# Editing a nanobody against a VapC family toxin

The target was a type II toxin-antitoxin system VapC family toxin from the Terrabacteria group.

Target sequence: MSKWVLDASALLVLLNREPGSDKVEEALAKGASVTAVNLSEVVAKLNDAGMPEQAIRQALGALPMTVVDFDEDLAYRAGLLRQATRGAGLSLGDRACLALAQRTGVAALTADRGWTTLKVNVSVRAVR

Starting nanobody sequence: EVQLVESGGGLVQAGGSLRLSCVASGIAIDEITPAWYRQPPGNERDWVATILGDQQLYADSVKGRFTVSRDNAKNTLYLQMNSLEPEDTATYYCWDFKTKIWGQGTLVTVSS

Here is the predicted structure of the unmutated complex.
């Protein structure tokens, strides 16, 4: 019933077993989506640390999440979010996450507490 | 100073078993993402196994035969190698993805 959109930081909290990982696990169990842009950010972070592609695919493939393409509709939504989020310095990936949450009407889950103060029409939760 | 020190290598007959140890110092093993790699003679280092969070990840060539584990109290990463084959002959290295530190390696030779 309830669904979540995860950003890259939330996924990394789970993968690294950082504080807050249990909330990410709970979100996955209830149904979670991630944009392909945010997936790419996680892949890049793990690969930069030296993790080989085979290990990355195993780690991410084990997560019960839906990967959502970054389509034209999300591109417009993410672009239009830039003005409202300019002061917070959000990346394209951050705005892609918020755009998907906006489109689907569900909450975004992030490790970035700064998102909770954004003046956007998206419910945001921090992993703590 | 962070260090990873491997041990437990040696000569073993095909079908045999061997357990490798990697002792970490200067950092806690549960605060890093440790892995085993191996370098067969004349070849590049190949990934073998990783502990990422609570997940144990394996290369296809060792899945079902090797088990990676850690003991936080001993600050040690282990690789239990069963059903060894001559193709498993290699120098085995401990690696940490977060600190990007290699150990010195321990040689495993599997004879037919």
């Amino acid at each position: 019933m309830s669904k979540w959109v995860l950003d890259a930081s939330a996924l990394l909290v789970l993968l690294n077993r950082e504080p807050g990982s249990d909330k990410v696990e709970e979100a996955l169990a209830k149904g979670a989506s991630v944009t392909a842009v945010n997936l790419s950010e996680v892949v890049a972070k793990l690969n930069d640390a030296g993790m080989p592609e085979q290990a990355i695919r195993q780690a991410l493939g084990a997560l019960p999440m839906t990967v959502v393409d970054f389509d034209e509709d999300l591109a417009y939504r993410a672009g239009l979010l830039r003005q409202a989020t300019r002061g917070a310095g959000l990346s394209l990936g951050d705005r892609a996450c918020l755009a998907l949450a906006q489109r689907t009407g569900v909450a975004a889950l992030t490790a970035d507490r700064g998102w909770t103060t954004l003046k956007v029409n998206v419910s945001v939760r921090a992993v703590r | 100073e962070v260090q990873l020190v491997e041990s437990g290598g040696g000569l073993v007959q095909a079908g045999g078993s061997l357990r490798l140890s990697c002792v970490a110092s200067g950092i806690a093993i549960d605060e890093i993402t440790p892995a085993w790699y191996r370098q067969p003679p004349g070849n590049e280092r190949d990934w073998v196994a990783t502990i990422l969070g609570d997940q144990q990840l394996y290369a296809d060539s060792v899945k079902g035969r090797f088990t990676v584990s850690r003991d936080n109290a001993k600050n040690t990463l282990y690789l239990q190698m069963n059903s060894l084959e001559p193709e498993d002959t290699a120098t085995y290295y401990c690696w940490d993805f977060k600190t990007k530190i290699w150990g010195q390696g321990t040689l495993v030779t599997v004879s037919s």

All structures, and all judgments of how an edit affected binding, were computed rather than measured.

Candidate 1. The binder's CDR2 loop received D to G at position 54 and A to S at position 59 (numbered sequentially along the chain). Binder D54 had formed a salt bridge with target R17, and binder A59 had grazed target Q54. The pair strengthened predicted binding, and this candidate became the parent. G54 and S59 only brushed those same partners, suggesting that the salt bridge was dispensable.

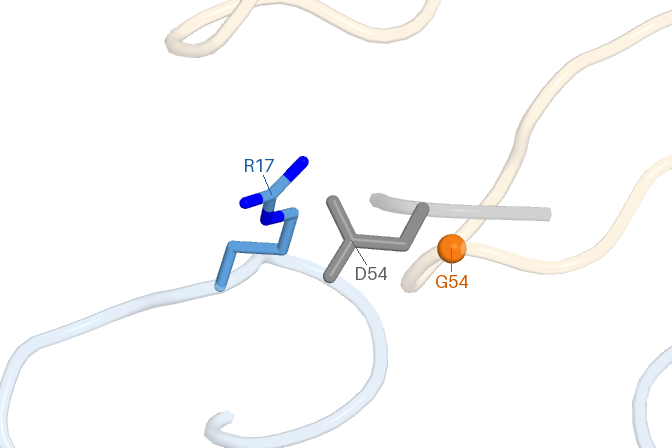
D to G at binder position 54 near target R17, with the old side chain gray, the new orange and target residues blue. Throughout, dashed lines are the polar contacts of just the one model drawn; the description keeps to bonds found in a majority of the models.

Candidate 2. In CDR1, D to S at position 30 accompanied T to V at position 33. D30 had made no lasting contact, and T33 had skimmed target M51. The model estimated that the edits boosted binding, and both were carried forward. The contacts stayed the same and did not explain the gain.

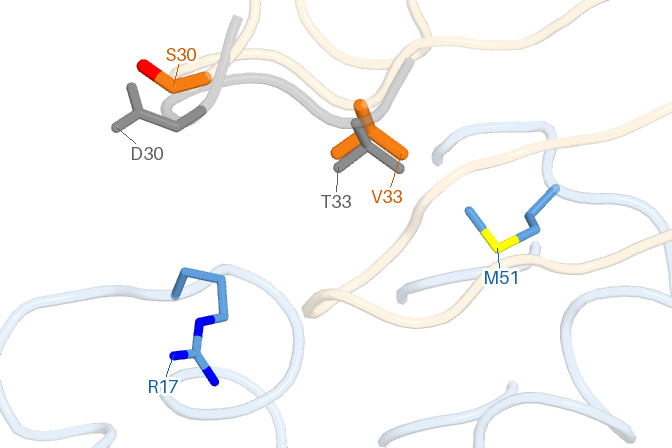
D to S at binder position 30 and T to V at 33, with target R17 and M51.

Candidate 3. The CDR2 edits were G to N at position 53 and Y to W at position 58. The old residues had hydrogen-bonded through their backbones to target L15 and Q58, respectively. This variant was predicted to bind far less tightly than the parent and was dropped. W58 kept its bond, while N53 instead packed against target L14 and hydrogen-bonded to target R17. A side chain at 53 may have prevented the close backbone approach that glycine allows.

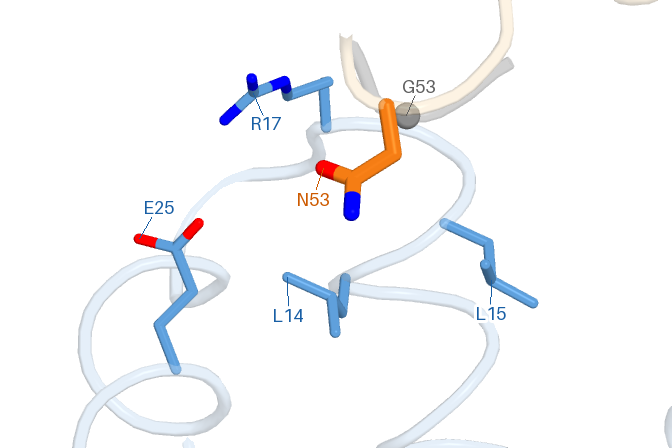
G to N at binder position 53, with target L14, L15, R17 and E25.

Candidate 4. L to Y at position 57 came with Y to L at position 58. Binder L57 had rested against target A55, Q58 and A59, beside binder Y58's backbone bond. In simulations the variant bound far less favorably, so the parent stayed. No reliable pose emerged; tyrosine may have been too bulky for leucine's place against the helix.

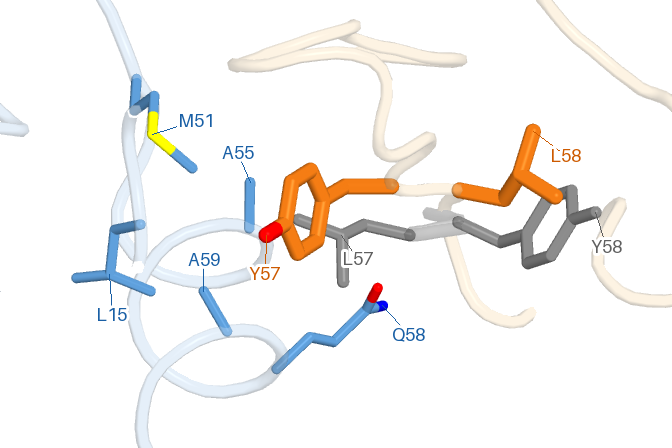
L to Y at binder position 57 and Y to L at 58, with target A55, Q58 and A59.

Candidate 5. The binder received L to R at position 57 and F to Y at position 97. L57 had covered the target helix, and F97, in CDR3, had lain against target G50, M51 and P52. Predicted affinity fell sharply, and neither edit was kept. The complex could not be modelled with confidence, but both edits added polar groups, which are costly to bury against largely nonpolar surfaces.

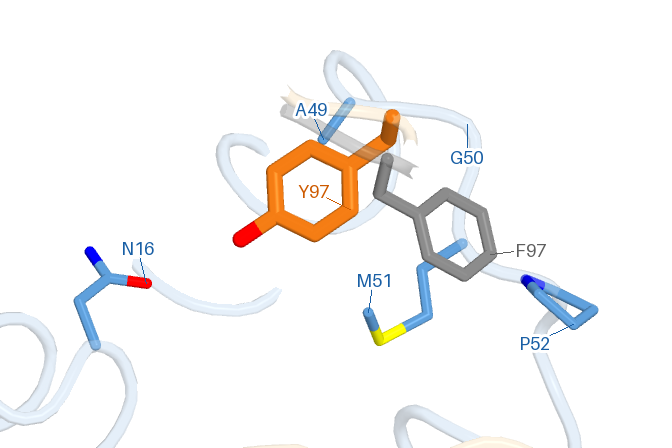
F to Y at binder position 97, overlaid on the parent's pose, with target G50, M51 and P52.

Candidate 6. L to M at position 57 was paired with S to R at position 59. L57 had packed against target A55, Q58 and A59, and S59 had grazed target Q54. The edits greatly weakened predicted binding and were discarded. Both new residues kept those contacts, but hydrogen bonds from binder G53 to target L15 and from binder Q55 to target A59 disappeared, suggesting that CDR2 had shifted.

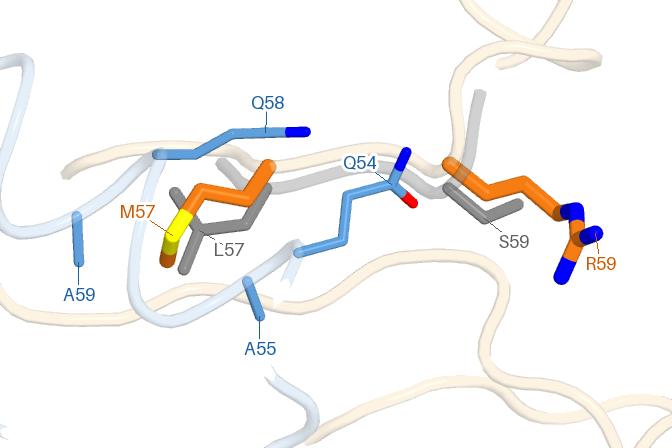
L to M at binder position 57 and S to R at 59, with target Q54, A55, Q58 and A59.

Candidate 7. L to M at position 57 now came with S to G at position 59, replacing the same two helix-facing residues. The model estimated much diminished binding, and the parent stood. Local contacts persisted, but binder Q55 again lost its bond to the backbone of target A59. The shared methionine, more flexible than leucine, was a plausible cause, though it was not tested alone.

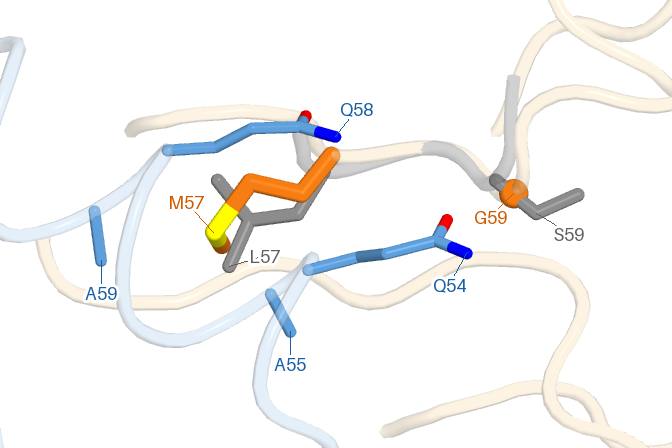
L to M at binder position 57 and S to G at 59, with target Q54, A55, Q58 and A59.

Candidate 8. S to G at position 59 joined F to L at position 97. S59 had brushed target Q54, and F97 had covered target G50 through P52. The variant was expected to bind far less tightly and was set aside. L97 touched target A49 and M51, apparently too small to span the ring's footprint. Binder Y37 and W95 took up contact with target G50, while binder R70 approached the like-charged target R17.

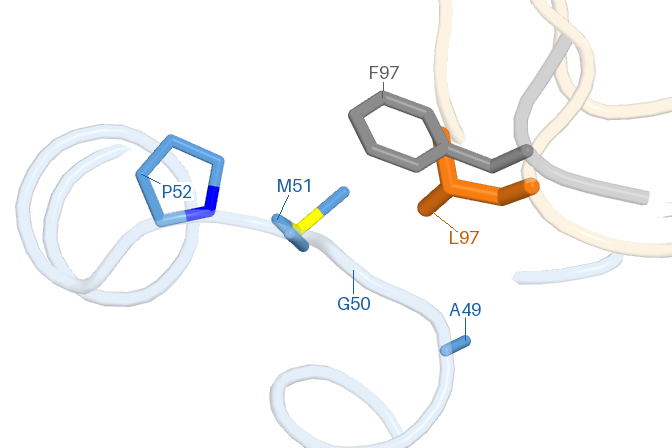
F to L at binder position 97, with target A49 through P52.

Candidate 9. The edits were Y to L at position 58 and F to L at position 97. Y58's backbone had bonded to target Q58, and F97 had lain on the target loop around M51. Simulated binding was far less favorable, leaving the parent in place. With no trustworthy pose, contacts could not explain the cost of removing these two rings.

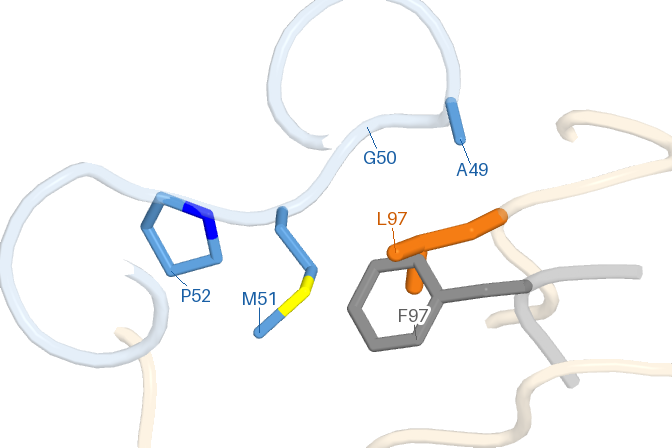
F to L at binder position 97, with target A49 through P52.

Candidate 10. CDR3 received F to Q at position 97 and K to Y at position 100. Together the old residues had covered target A49 through P52. Computed affinity dropped steeply, and the pair was rejected. Q97 reached only target A49, and Y100 scarcely met target D48. Binder Y37 and W95 engaged target G50, but apparently could not replace the lost nonpolar packing.

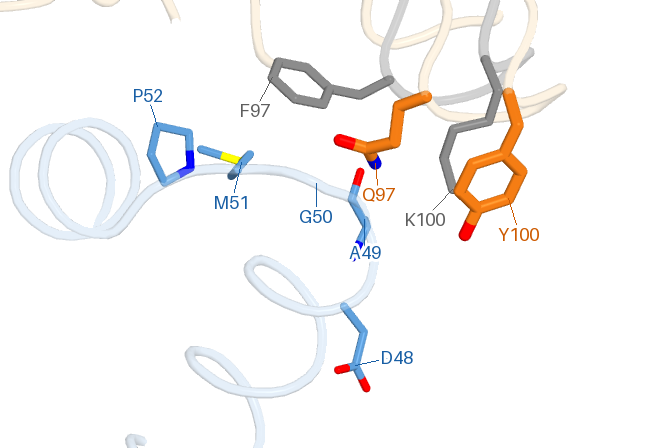
F to Q at binder position 97 and K to Y at 100, with target D48 through P52.

Candidate 11. L to M at position 52 accompanied L to G at position 57. L52 had nestled against target L15, L46 and M51, and L57 against target A55, Q58 and A59. The edits severely weakened modelled binding and were not retained. M52 kept its partners and added target A59, whereas G57 merely skimmed target Q58, and binder Q55 lost its hydrogen bond. Removing the side chain at 57 probably left the helix uncovered.

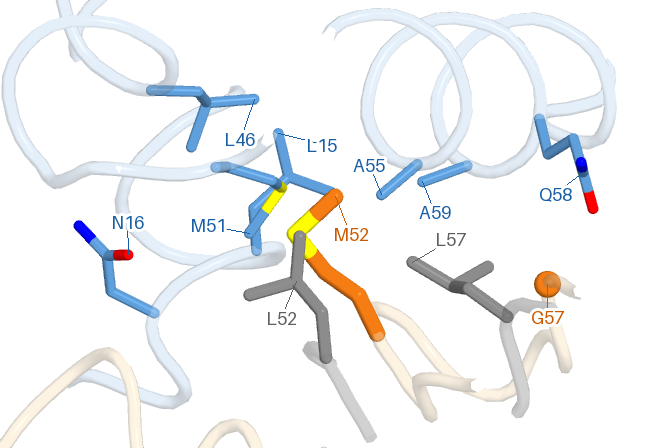
L to M at binder position 52 and L to G at 57, with target L15, M51, A55, Q58 and A59.

Candidate 12. The binder received Q to L at position 56 and S to A at position 59. The old residues had lightly touched target Q58 and Q54, respectively. The model estimated diminished binding, so the parent remained. L56 had no stable contact, the alanine still grazed target Q54, and binder Q55 gained packing against target A59. These small changes offered no clear explanation.

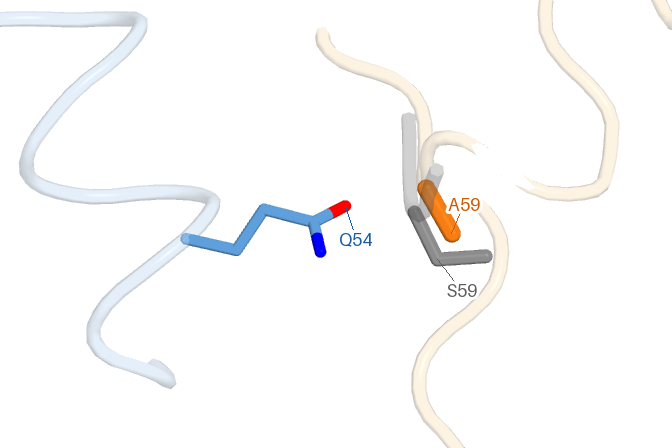
S to A at binder position 59, with target Q54.

Candidate 13. Q to D at position 55 came with Y to R at position 58. Binder Q55 had hydrogen-bonded to the backbone of target A59, and Y58's backbone to target Q58. The variant was predicted to bind much less tightly and was dropped. R58 preserved its bond, but D55 lost steady contact, plausibly because aspartate is shorter and lacks glutamine's hydrogen-bond donor.

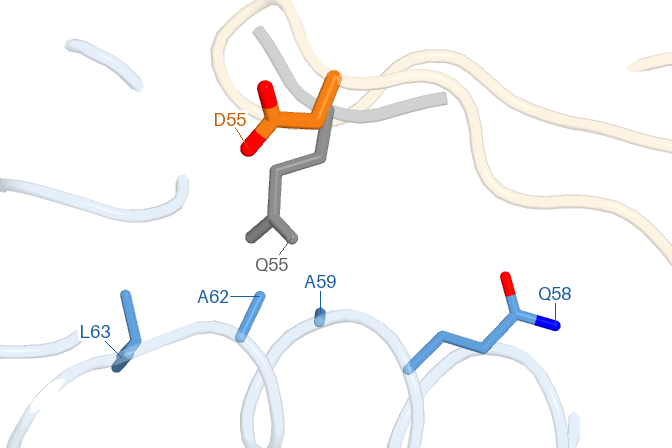
Q to D at binder position 55, with target Q58, A59, A62 and L63.

Candidate 14. F to L at position 97 was combined with K to R at position 98. F97 had covered target G50 through P52, and K98 had brushed target N16. In simulations binding was far less favorable, and the parent was kept. R98 still only brushed target N16, while L97 and the surrounding contacts changed as in candidate 8. That repetition pointed toward the missing phenyl ring.

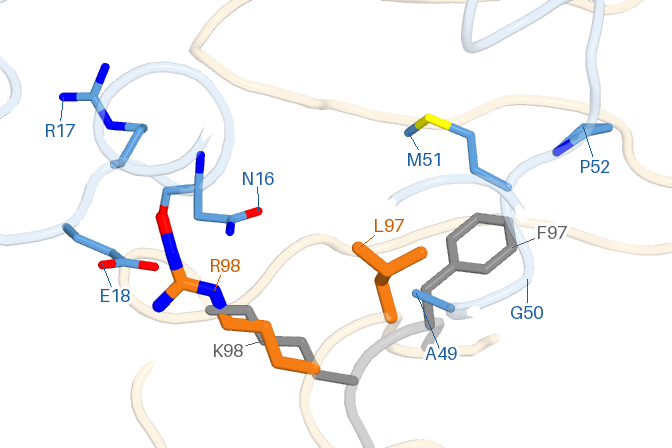
F to L at binder position 97 and K to R at 98, with target N16 and A49 through P52.

Candidate 15. The edits were I to M at position 32 and G to R at position 54. I32, in CDR1, had lacked lasting contact, and G54 had grazed target R17. Predicted affinity improved, making this the new parent. M32 remained out of steady contact, but R54 formed a salt bridge with target E25 and packed against target R17 despite their like charges. Binder Q55 also gained packing against target A59. Arginine's reach to the acidic residue probably outweighed the repulsion, although M32 may have contributed.

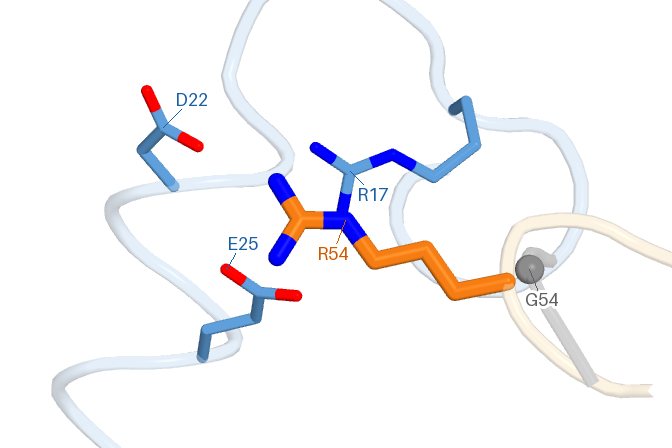
G to R at binder position 54, with target R17, D22 and E25.

Candidate 16. Q to Y at position 55 joined F to K at position 97. Binder Q55 had bonded to and packed against target A59, and F97 had covered target G50 through P52. The pair greatly weakened predicted binding and was discarded. No dependable pose was found, though a charged lysine would likely suit that nonpolar loop poorly.

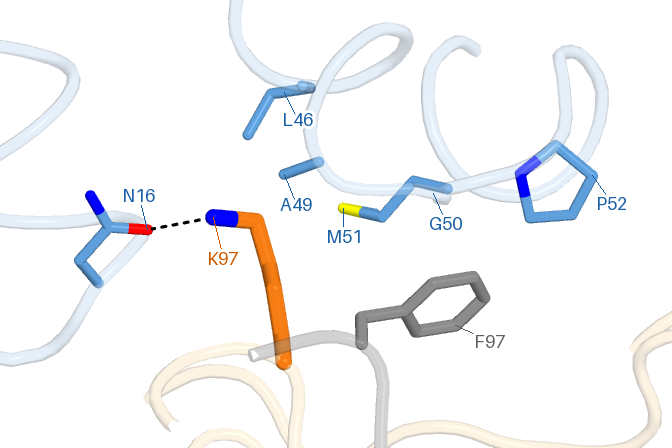
F to K at binder position 97, with target L46 and A49 through P52.

Candidate 17. CDR2 received G to Y at position 53 and Q to I at position 56. G53 had bonded backbone to backbone with target L15, and Q56 had skimmed target Q58. The model estimated a large loss of binding, and the parent stayed. Y53 contacted target L14, L15, E25 and L63, hydrogen-bonding to E25, while I56 found no steady partner. However, the backbone bond vanished, as did packing of binder R54 on target R17 and binder F97 on target P52. The added bulk seemingly displaced better contacts.

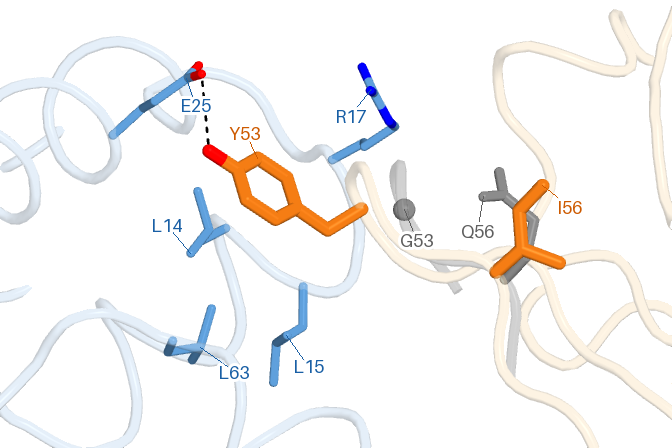
G to Y at binder position 53 and Q to I at 56, with target L14, L15, E25 and L63.

Candidate 18. L to Y at position 52 accompanied G to I at position 53. L52 had packed against target L15 and M51, beside G53's backbone bond. The variant was expected to bind far less tightly and was rejected. Y52 kept that packing, added target A59 and bonded to target L15's backbone; I53 pressed against target L14, L15 and R17. Yet position 53 lost its bond, and binder R54 and Q55 lost packing, again suggesting crowding.

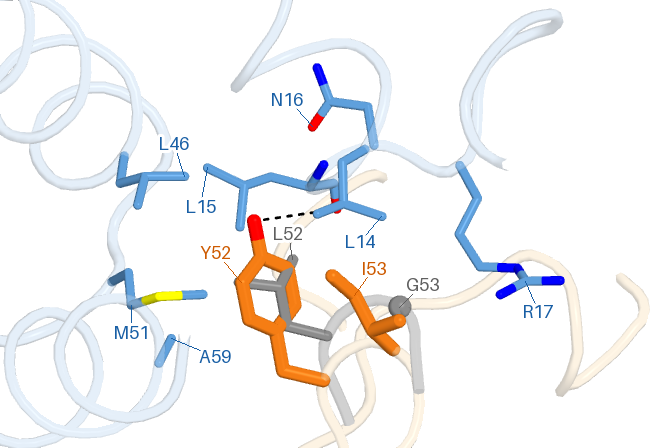
L to Y at binder position 52 and G to I at 53, with target L14, L15, R17 and M51.

Candidate 19. Q to G at position 55 came with F to M at position 97. Binder Q55 had held target A59, and F97 had spanned target G50 through P52. Computed affinity fell far below the parent's, and neither edit was kept. G55 lost steady contact, and M97 touched target A49 and M51, leaving target G50 to binder W95. Both the missing hydrogen bond and the missing ring probably mattered.

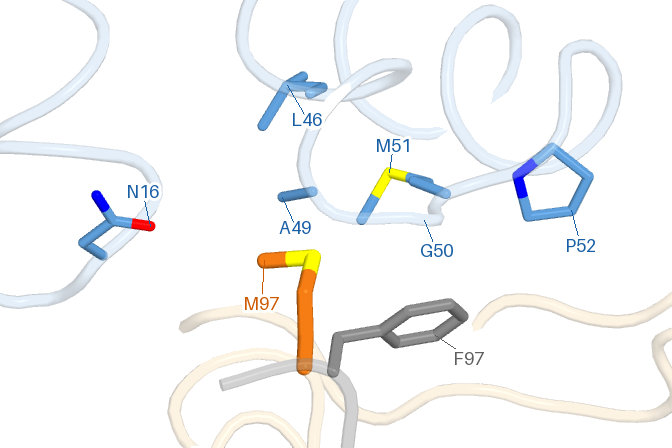
F to M at binder position 97, with target L46 and A49 through P52.

The best design was candidate 15, which differed from the start by S30, M32, V33, R54 and S59. It had a confidently modelled interface and far better predicted binding than the starting nanobody.

Final sequence: EVQLVESGGGLVQAGGSLRLSCVASGIAISEMVPAWYRQPPGNERDWVATILGRQQLYSDSVKGRFTVSRDNAKNTLYLQMNSLEPEDTATYYCWDFKTKIWGQGTLVTVSS

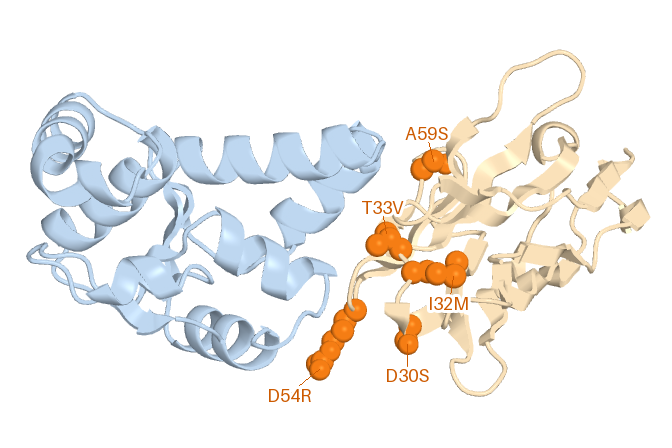
The final complex, with the target pale blue, the binder pale orange and side chains that differ from the start as orange spheres.

The predictions favored a binder with three nonpolar anchors: L52 against target L15 and M51, L57 against target A55, Q58 and A59, and F97 across target G50 through P52. Binder W47, never edited, added packing on target P52, Q54 and A55, and binder K100 rested on target A49. Around these, the favored binder residues were glycine at 53 for the backbone bond to target L15, a long positive side chain at 54 to reach target E25, and glutamine at 55 to bond with target A59. The backbones of binder Y58 and D60 held target Q58 and Q54.

Because edits came in pairs, individual preferences remained inferences. Still, the predictions argued against adding bulk at binder position 53, exchanging Q55, L57 or Y58, or making F97 smaller or more polar. New contacts did not rescue candidates that disturbed this core of packing and hydrogen bonds.